# Shaping an antibody against a Nocardia DUF397 protein

The target is a DUF397 domain-containing protein from Nocardia, possibly one domain of it: MIAPPLVWRTSSYSGNTGGNCVEVASDGAHVFIRDSKYRREPSNDPSAEPVITLTPDQWDNFVKVALNRSKGPTEPAIEIDPAAHVELRAAGGPTLRFTPQEWEAFTAGATGGEFDSEILAA

The starting binder is an antibody Fv: VH: DVKLVESGGGLVKLGGSLKLSCAASGFDFSDSVMSWVRQTPEKRLELVATIYLDSSNTYHPDTMKGRFTISRDNAKNTLYLQMSSLKSEDTALYYCARTDILEGLALAYWGQGTTLTVSS VL: DVVMTQTPLSLPVSLGDPASISCRSSQSLLNIYGIPLLHWYLQKPGQSPKLLIYKDSERASGVPDKFSGSGSGTDFTLKISRVEAEDQGVYFCSQNFRRLVTFGGGTKLEIK

Here is the predicted structure of the unmutated complex.
Amino acid sequence: MIAPPLVWRTSSYSGNTGGNCVEVASDGAHVFIRDSKYRREPSNDPSAEPVITLTPDQWDNFVKVALNRSKGPTEPAIEIDPAAHVELRAAGGPTLRFTPQEWEAFTAGATGGEFDSEILAA
Amino acid sequence: DVKLVESGGGLVKLGGSLKLSCAASGFDFSDSVMSWVRQTPEKRLELVATIYLDSSNTYHPDTMKGRFTISRDNAKNTLYLQMSSLKSEDTALYYCARTDILEGLALAYWGQGTTLTVSS
Amino acid sequence: DVVMTQTPLSLPVSLGDPASISCRSSQSLLNIYGIPLLHWYLQKPGQSPKLLIYKDSERASGVPDKFSGSGSGTDFTLKISRVEAEDQGVYFCSQNFRRLVTFGGGTKLEIK
Repeated sequence: MIAPPLVWRTSSYSGNTGGNCVEVASDGAHVFIRDSKYRREPSNDPSAEPVITLTPDQWDNFVKVALNRSKGPTEPAIEIDPAAHVELRAAGGPTLRFTPQEWEAFTAGATGGEFDSEILAA
Repeated sequence: DVKLVESGGGLVKLGGSLKLSCAASGFDFSDSVMSWVRQTPEKRLELVATIYLDSSNTYHPDTMKGRFTISRDNAKNTLYLQMSSLKSEDTALYYCARTDILEGLALAYWGQGTTLTVSS
Repeated sequence: DVVMTQTPLSLPVSLGDPASISCRSSQSLLNIYGIPLLHWYLQKPGQSPKLLIYKDSERASGVPDKFSGSGSGTDFTLKISRVEAEDQGVYFCSQNFRRLVTFGGGTKLEIK
């Protein structure tokens, strides 16, 4: 069985050509998050790229908390370090780390509806 | 202070072309989402186009597609609107506007506008 | 497309009185996270529009607290607690869901 390739989306608010950003995709059953910076480093193994996998319910809760529309634990966990970088820590999985600017672009895109399930599934 | 100054408006014949400019200062233009919004003689406001940080990433409402092209020159801090095949309904005051990511993606800063009149 | 309907079209108000302006959208302006993508602008005579309220109820920088917004997905209200001469102009509501920006037809507020 051949699954269709994922369509990875970035926020329209991400900076600069080839910019560092949060990437999001969905196959209808799960939502996937990755970091574009991984693939910009030529020494990184493409087969080892870290990807956070979420159910739709986990995704919805994660984004609501990211946008300050809900409180409580998320999957992935959202942690802000002293340098204001944002870490996304998947339970039993990878950790992704984003600058404040990359995170702000993601939350702006989410606010505008760019990562709604209808958009991701299309 | 954020400053947006539109220019290039004028009187144009039906079917003609015109390029509008917007000179920007007081903020990091290359990191800003920019739009053209027009105000018709009936005072209605309409989005014409938006350009994102990636200059190839643009949005035009269906009613504007094919005739208007938004572009930017980040080295000159300038936003452009190329208009072609102009119709009488394109007569309007054209504003340059900047989106504020922190204020709900609203159009937070507007220029003074430049007037386009399309004569029959 | 999202249609924004404002009422009234013309609003004469006595100096010092409150004012209320309504905006109705043809569909809910709540994104799936519950954020209302509804904004209010004021265009004073001879000036460009200026942002007053974003996300239904948040005042833009420098906007006095006499301006307040509230709403429920499709029906939104802008209130001005005490109208002064400098509040005259045309008020527009706007939505920006999924990059499409549409505006209401405007409400002209004048001191009578």

Residues are numbered sequentially along each chain; those marked heavy or light belong to the antibody. All structures here are models, and every effect on binding is computed from them rather than measured.

## The site

The heavy chain meets the target loop from Ser12 to Gly15 and a helix bearing Glu104, Ala108 and Thr111. Heavy Val33, Tyr52, Ile101 and Leu105 gather around target Tyr13.

The light chain's CDR-L1 loop lies against target Val63, Lys64, Leu67, Arg69 and Thr111, while CDR-L3 reaches the target stretch from Gly112 to Ile119, which includes the acidic Asp116 and Glu118.

Each variant is compared with the parent sequence, meaning the best design so far.

## Light Arg99 to His

Swapping light Arg99 to His leaves predicted affinity about the same. Either side chain only grazes target Ser12 and Glu114, so the arginine's charge seems to contribute little. Light Ile35 and Leu37 lose their packing against target Thr111, at no evident net cost. The swap is not kept.

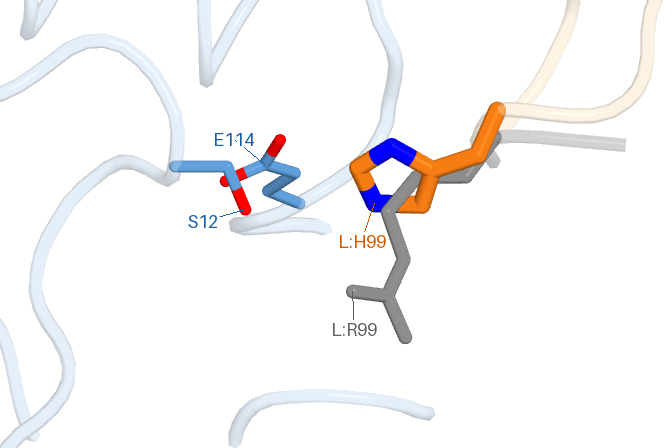
Light Arg99 to His near target Ser12 and Glu114, with the old side chain gray, the new one orange and target residues blue. In every panel, a dashed line is a polar contact in that particular model; the text counts only contacts that most of the models share.

## Heavy Tyr52 to Thr, Asn57 to Leu and Leu102 to Gln

Together, heavy Tyr52 to Thr, Asn57 to Leu and Leu102 to Gln make a poorer predicted binder. Heavy Tyr52 rests against target Ser12 and Tyr13, whereas the smaller threonine only brushes Ser12. Heavy Leu57 loses the asparagine's faint touch on that serine, and heavy Gln102 trades packing on target Glu104 for a hydrogen bond.

New packing on the target loop by heavy Val33, Leu53 and Thr99 does not compensate. Losing the aromatic ring is a plausible cause, though no swap is tested alone.

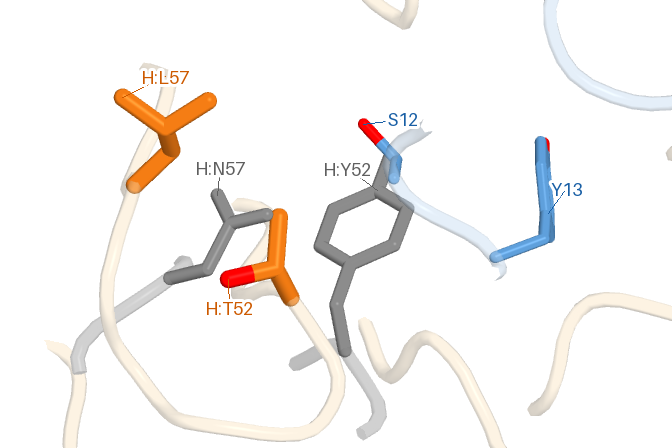
Heavy Tyr52 to Thr and Asn57 to Leu, with target Ser12 and Tyr13.

## Heavy Val33 to Leu

Predicted binding is far weaker after swapping heavy Val33 to Leu. The valine, in CDR-H1, sits against target Tyr13; with leucine, the antibody cannot be placed reliably. Both residues are hydrophobic, which suggests that there is too little room for the longer one.

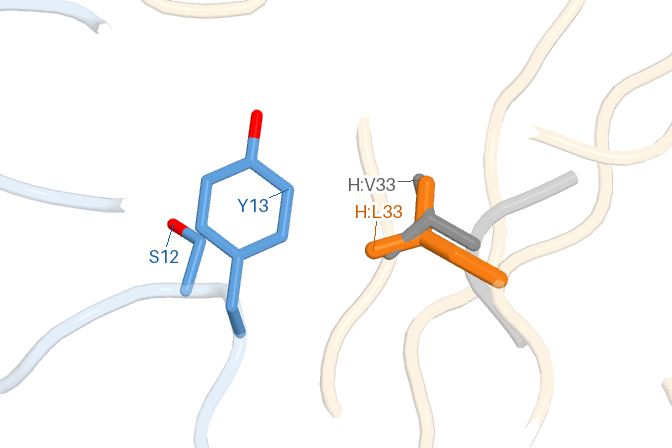
Heavy Val33 to Leu, with target Ser12 and Tyr13.

## Heavy Leu53 to Met, light Asn31 to Pro and light Arg98 to Gly

This variant combines heavy Leu53 to Met with light Asn31 to Pro and Arg98 to Gly, and predicted affinity is much lower. No dependable binding arrangement emerges.

In the parent sequence, heavy Leu53 touches target Ser14 and Gly15, light Asn31 hydrogen-bonds to the backbone of target Thr111, and light Arg98 forms salt bridges with target Asp116 and Glu118. Proline and glycine cannot supply those polar side-chain interactions, but each swap's share of the loss is unknown.

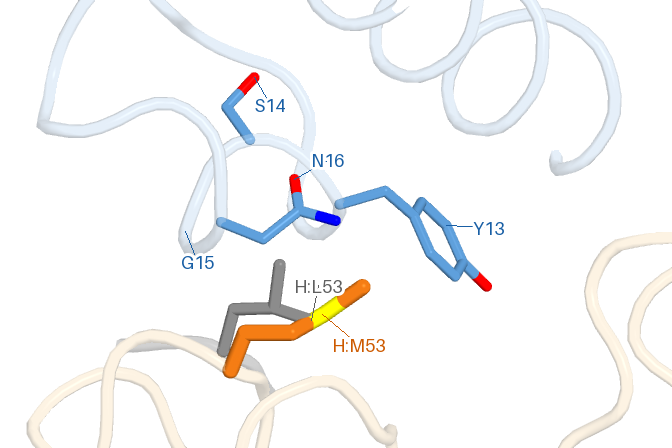
Heavy Leu53 to Met, with target Tyr13 through Asn16.

## Heavy Val33 to Thr, heavy Leu102 to Lys and light Phe97 to His

Heavy Val33 to Thr and Leu102 to Lys, together with light Phe97 to His, give a better predicted binder. Threonine has roughly valine's size and branching, and stays against target Tyr13. Heavy Lys102 replaces simple packing on target Glu104 with a salt bridge. Light His97, like the phenylalanine, only skims target Gly112 and Asp116, and light Ile32 loses its packing on that aspartate.

The charge pair is an appealing explanation, but its effect is not isolated. All three swaps enter the parent sequence.

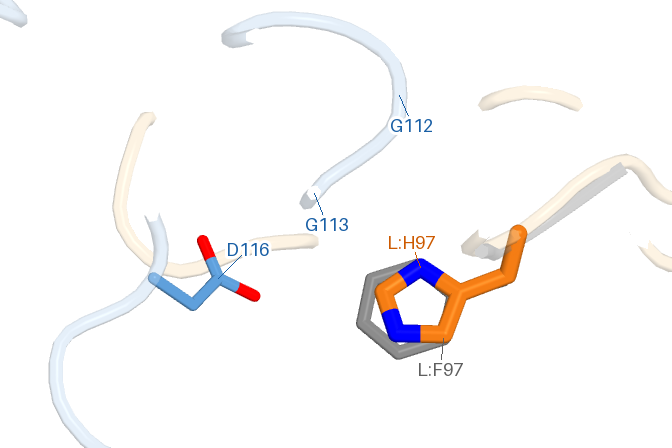
Light Phe97 to His, with target Gly112, Gly113 and Asp116.

## Light Tyr33 to Phe

With light Tyr33 to Phe, predicted binding is essentially unchanged. The ring still lies on target Val63 and Leu67, although contact with target Lys64 and a backbone hydrogen bond to target Arg69 disappear. The hydrophobic contact may be what matters most here. The parent sequence retains tyrosine.

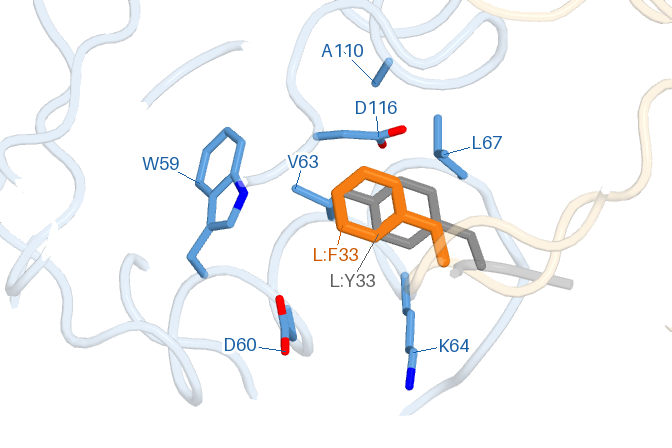
Light Tyr33 to Phe, with target residues including Val63, Lys64 and Leu67.

## Heavy Leu53 to Pro

Swapping heavy Leu53 to Pro yields a comparable predicted binder. Proline preserves the contact with target Gly15, so this CDR-H2 position apparently does not need leucine's length. Leucine stays.

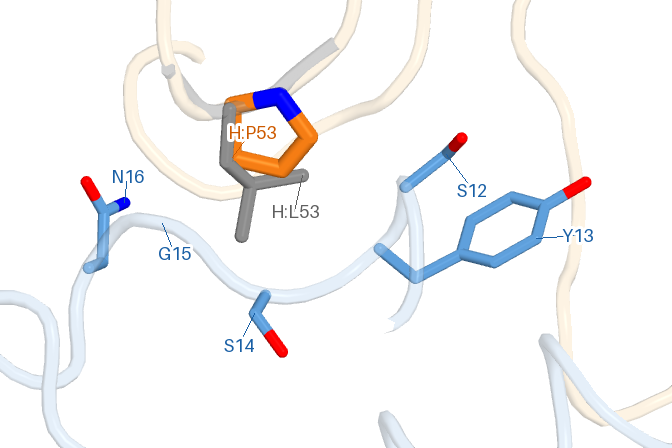
Heavy Leu53 to Pro, with target Ser12 through Asn16.

## Heavy Leu53 to Glu, heavy Thr99 to Ala and light Arg98 to Ser

When heavy Leu53 to Glu and Thr99 to Ala accompany light Arg98 to Ser, predicted binding is far weaker, and the modelled complex is too uncertain to interpret. Glutamate puts a charge where leucine meets target Gly15, and serine removes the charge that pairs with target Asp116 and Glu118. Heavy Thr99 has no consistent target contact to lose, though it could influence the shape of CDR-H3.

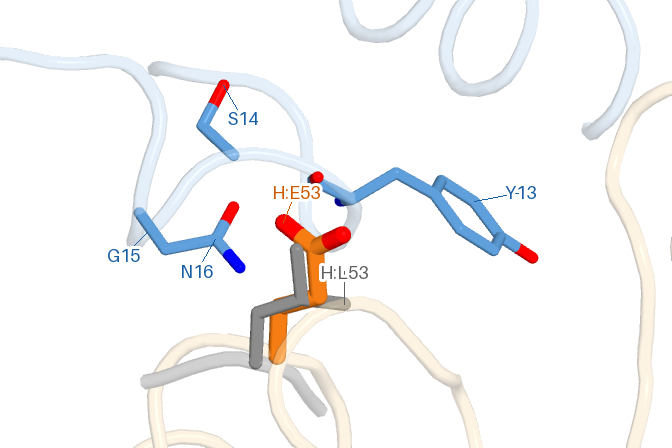
Heavy Leu53 to Glu, overlaid on the earlier design's pose, with target Tyr13 through Asn16.

## Light Arg98 to Ser

On its own, light Arg98 to Ser lowers predicted affinity. Besides its salt bridges, the arginine lies along target Gly113 and Ile119 and shares a backbone-to-backbone hydrogen bond with target Gly112. Serine retains only a glancing contact with that glycine. The loss is milder than in the preceding variant, implying that one or both heavy swaps add to the damage there.

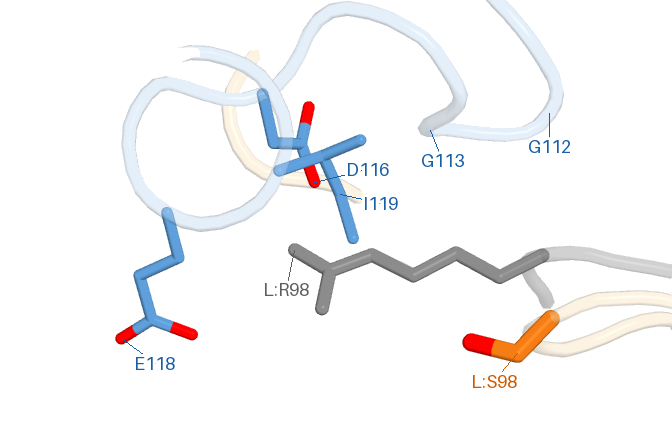
Light Arg98 to Ser, with target Gly112, Gly113, Asp116, Glu118 and Ile119.

## Heavy Leu53 to Asn, light Ile32 to His and light Tyr33 to Arg

The variant carrying heavy Leu53 to Asn, light Ile32 to His and light Tyr33 to Arg is a much poorer predicted binder, with no trustworthy placement on the target.

In the parent sequence, heavy Leu53 meets target Gly15, and light Ile32 only brushes target Asp60, Lys64 and Asp116. Light Tyr33 covers target Val63 and Leu67, near Lys64 and Arg69. Arginine may suit that hydrophobic, positively edged patch badly, but the other swaps could also be responsible.

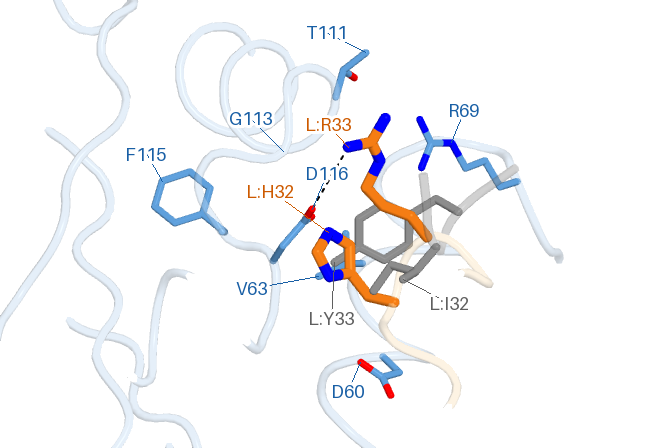
Light Tyr33 to Arg and Ile32 to His, with target residues including Asp60, Val63, Arg69 and Asp116.

## Light Ile32 to Asp

Predicted affinity is higher with light Ile32 to Asp. Where isoleucine hardly engages, aspartate hydrogen-bonds to both the side chain and backbone of target Ser117. It also packs against target Asp116 and bonds to it through its own backbone. These gains appear to outweigh the repulsion between two nearby acids.

Its neighbours adjust too: light Asn31 and Tyr33 gain hydrogen bonds to the backbones of target Ala110 and Phe115, respectively, and light Leu37 reaches target Gly112. Light Tyr33 gives up its bond to target Arg69. The swap joins the parent sequence.

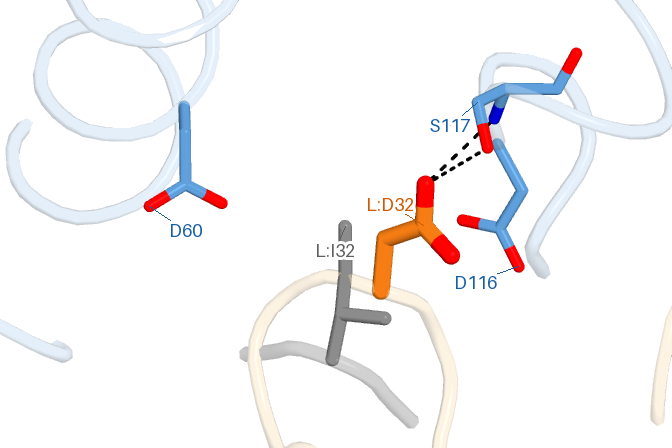
Light Ile32 to Asp, with target Asp60, Asp116 and Ser117.

## Heavy Leu53 to Pro, revisited

In the updated parent sequence, heavy Leu53 to Pro again leaves predicted affinity level. Packing shifts from target Gly15 to Tyr13, apparently an even exchange, and the swap is not adopted.

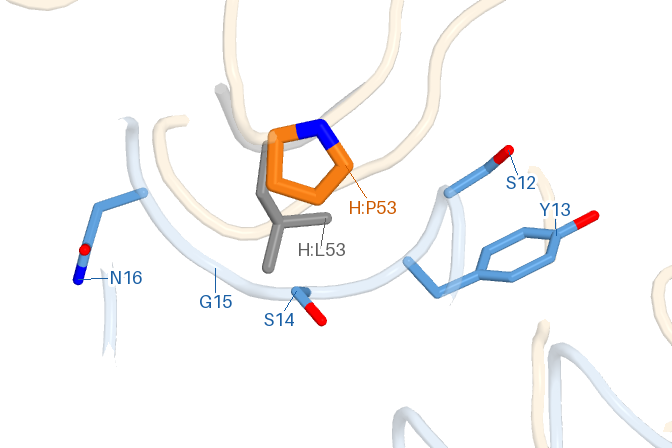
Heavy Leu53 to Pro, beside target Ser12 through Asn16.

## Light Ile35 to Tyr

Swapping light Ile35 to Tyr weakens predicted binding. Isoleucine fits among target Leu67, Arg69 and Thr111, whereas tyrosine keeps only the Arg69 contact. A long, flat ring probably fills this space less well than a compact, branched side chain.

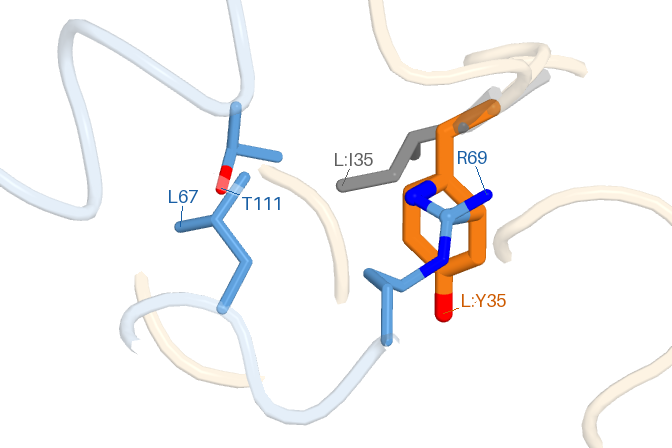
Light Ile35 to Tyr, with target Leu67, Arg69 and Thr111.

## Light Leu37 to Tyr

Light Leu37 to Tyr produces a poorer predicted binder. Leucine rests on target Thr111 and Gly112; tyrosine makes no lasting contact, and light Ile35 also comes away from that threonine. The extra bulk may disturb the local fit.

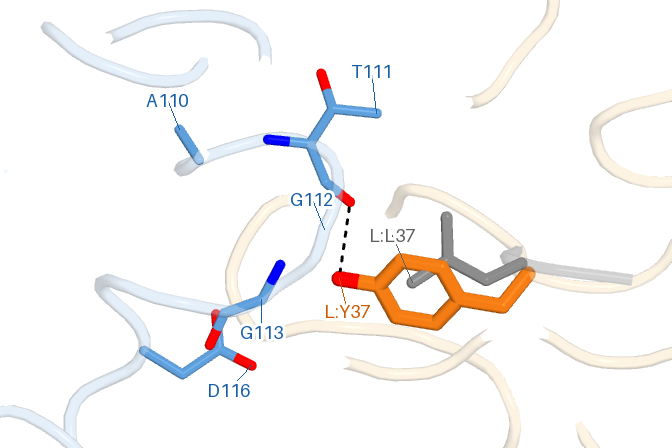
Light Leu37 to Tyr, with target Ala110 through Gly113 and Asp116.

## Light Arg98 to Thr

With light Arg98 to Thr, predicted affinity is lower. Threonine has no stable hold on the target, so the salt bridges to Asp116 and Glu118 vanish, along with hydrogen bonds to Gly112 and Gly113 and packing on Ile119. Like serine, it seems to lack the necessary reach and charge.

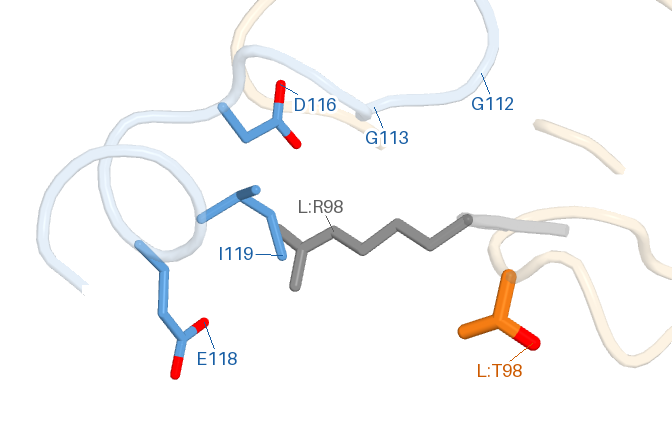
Light Arg98 to Thr, with target Gly112, Gly113, Asp116, Glu118 and Ile119.

## Light Tyr33 to Phe, revisited

Made next to light Asp32, the swap of light Tyr33 to Phe gives stronger predicted binding. The tyrosine's hydrogen bonds to target Trp59 and the backbone of Phe115 are lost. Phenylalanine instead packs against target Trp59 while keeping Val63, Lys64 and Leu67.

A buried hydroxyl must repay the cost of leaving water, so a plain ring may fit better here. The swap is neutral beside light Ile32, which shows that its predicted effect depends on that neighbour. It is carried forward.

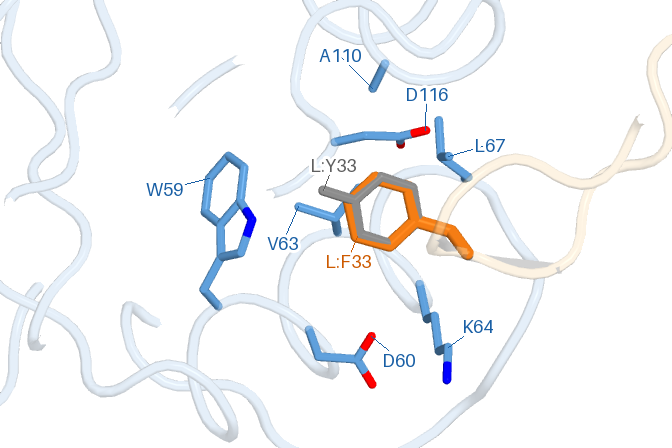
Light Tyr33 to Phe, with target residues including Trp59, Val63, Lys64 and Leu67.

## Heavy Asp54 to Tyr, light Ile35 to His and light Arg98 to Gln

Combining heavy Asp54 to Tyr with light Ile35 to His and Arg98 to Gln makes predicted binding far weaker, and leaves the antibody's position unresolved. Heavy Asp54 only grazes target Ser14, but light Ile35 packs among target Leu67, Arg69 and Thr111, and neutral glutamine cannot reproduce light Arg98's salt bridges. Earlier single swaps cast suspicion on both light positions without settling the cause.

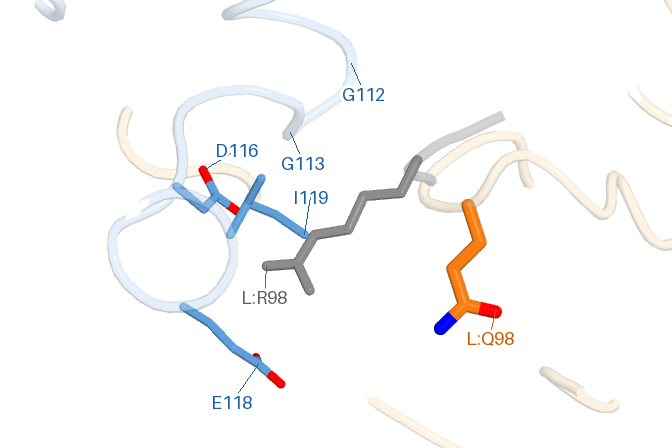
Light Arg98 to Gln, overlaid on the earlier design's pose, with target residues including Asp116 and Glu118.

## The resulting design

The best design overall is: VH: DVKLVESGGGLVKLGGSLKLSCAASGFDFSDSTMSWVRQTPEKRLELVATIYLDSSNTYHPDTMKGRFTISRDNAKNTLYLQMSSLKSEDTALYYCARTDIKEGLALAYWGQGTTLTVSS VL: DVVMTQTPLSLPVSLGDPASISCRSSQSLLNDFGIPLLHWYLQKPGQSPKLLIYKDSERASGVPDKFSGSGSGTDFTLKISRVEAEDQGVYFCSQNHRRLVTFGGGTKLEIK

It carries heavy Val33 to Thr and Leu102 to Lys, plus light Ile32 to Asp, Tyr33 to Phe and Phe97 to His. Its predicted affinity is far higher than the starting antibody's, and its interface is modelled with confidence.

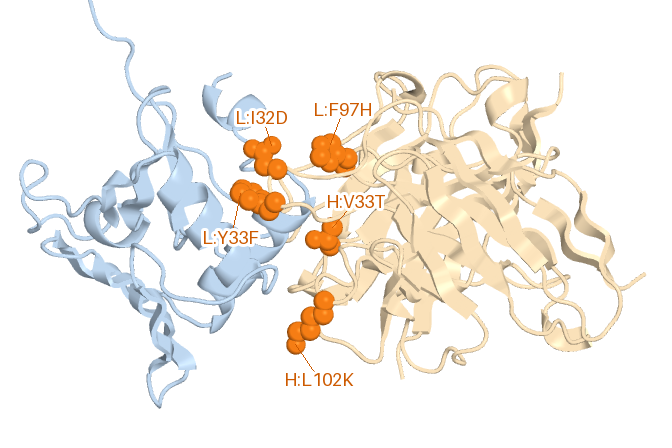
The whole final complex, with the target pale blue, the binder pale orange and side chains that differ from the start as orange spheres.

## What this target wants from a binder

On the light chain, the predictions favor arginine at position 98, long and positive enough to pair with target Asp116 and Glu118. In CDR-L1 they favor hydrogen bonding by light Asn31 and Asp32, with light Phe33 alongside on the hydrophobic patch of target Trp59, Val63 and Leu67. Branched aliphatic residues at light 35 and 37 cover target Thr111.

On the heavy chain, the models favor close packing around target Tyr13: a small, branched residue at 33, probably a ring at 52, and Ile101 and Leu105, which remain untested. Heavy 53 tolerates proline. Heavy Lys102 arrives in a favorable combination, but its salt bridge is not among the final model's steady contacts, so its value is uncertain.

The predictions argue against leucine at heavy 33, tyrosine at light 35 or 37, and short, neutral side chains at light 98.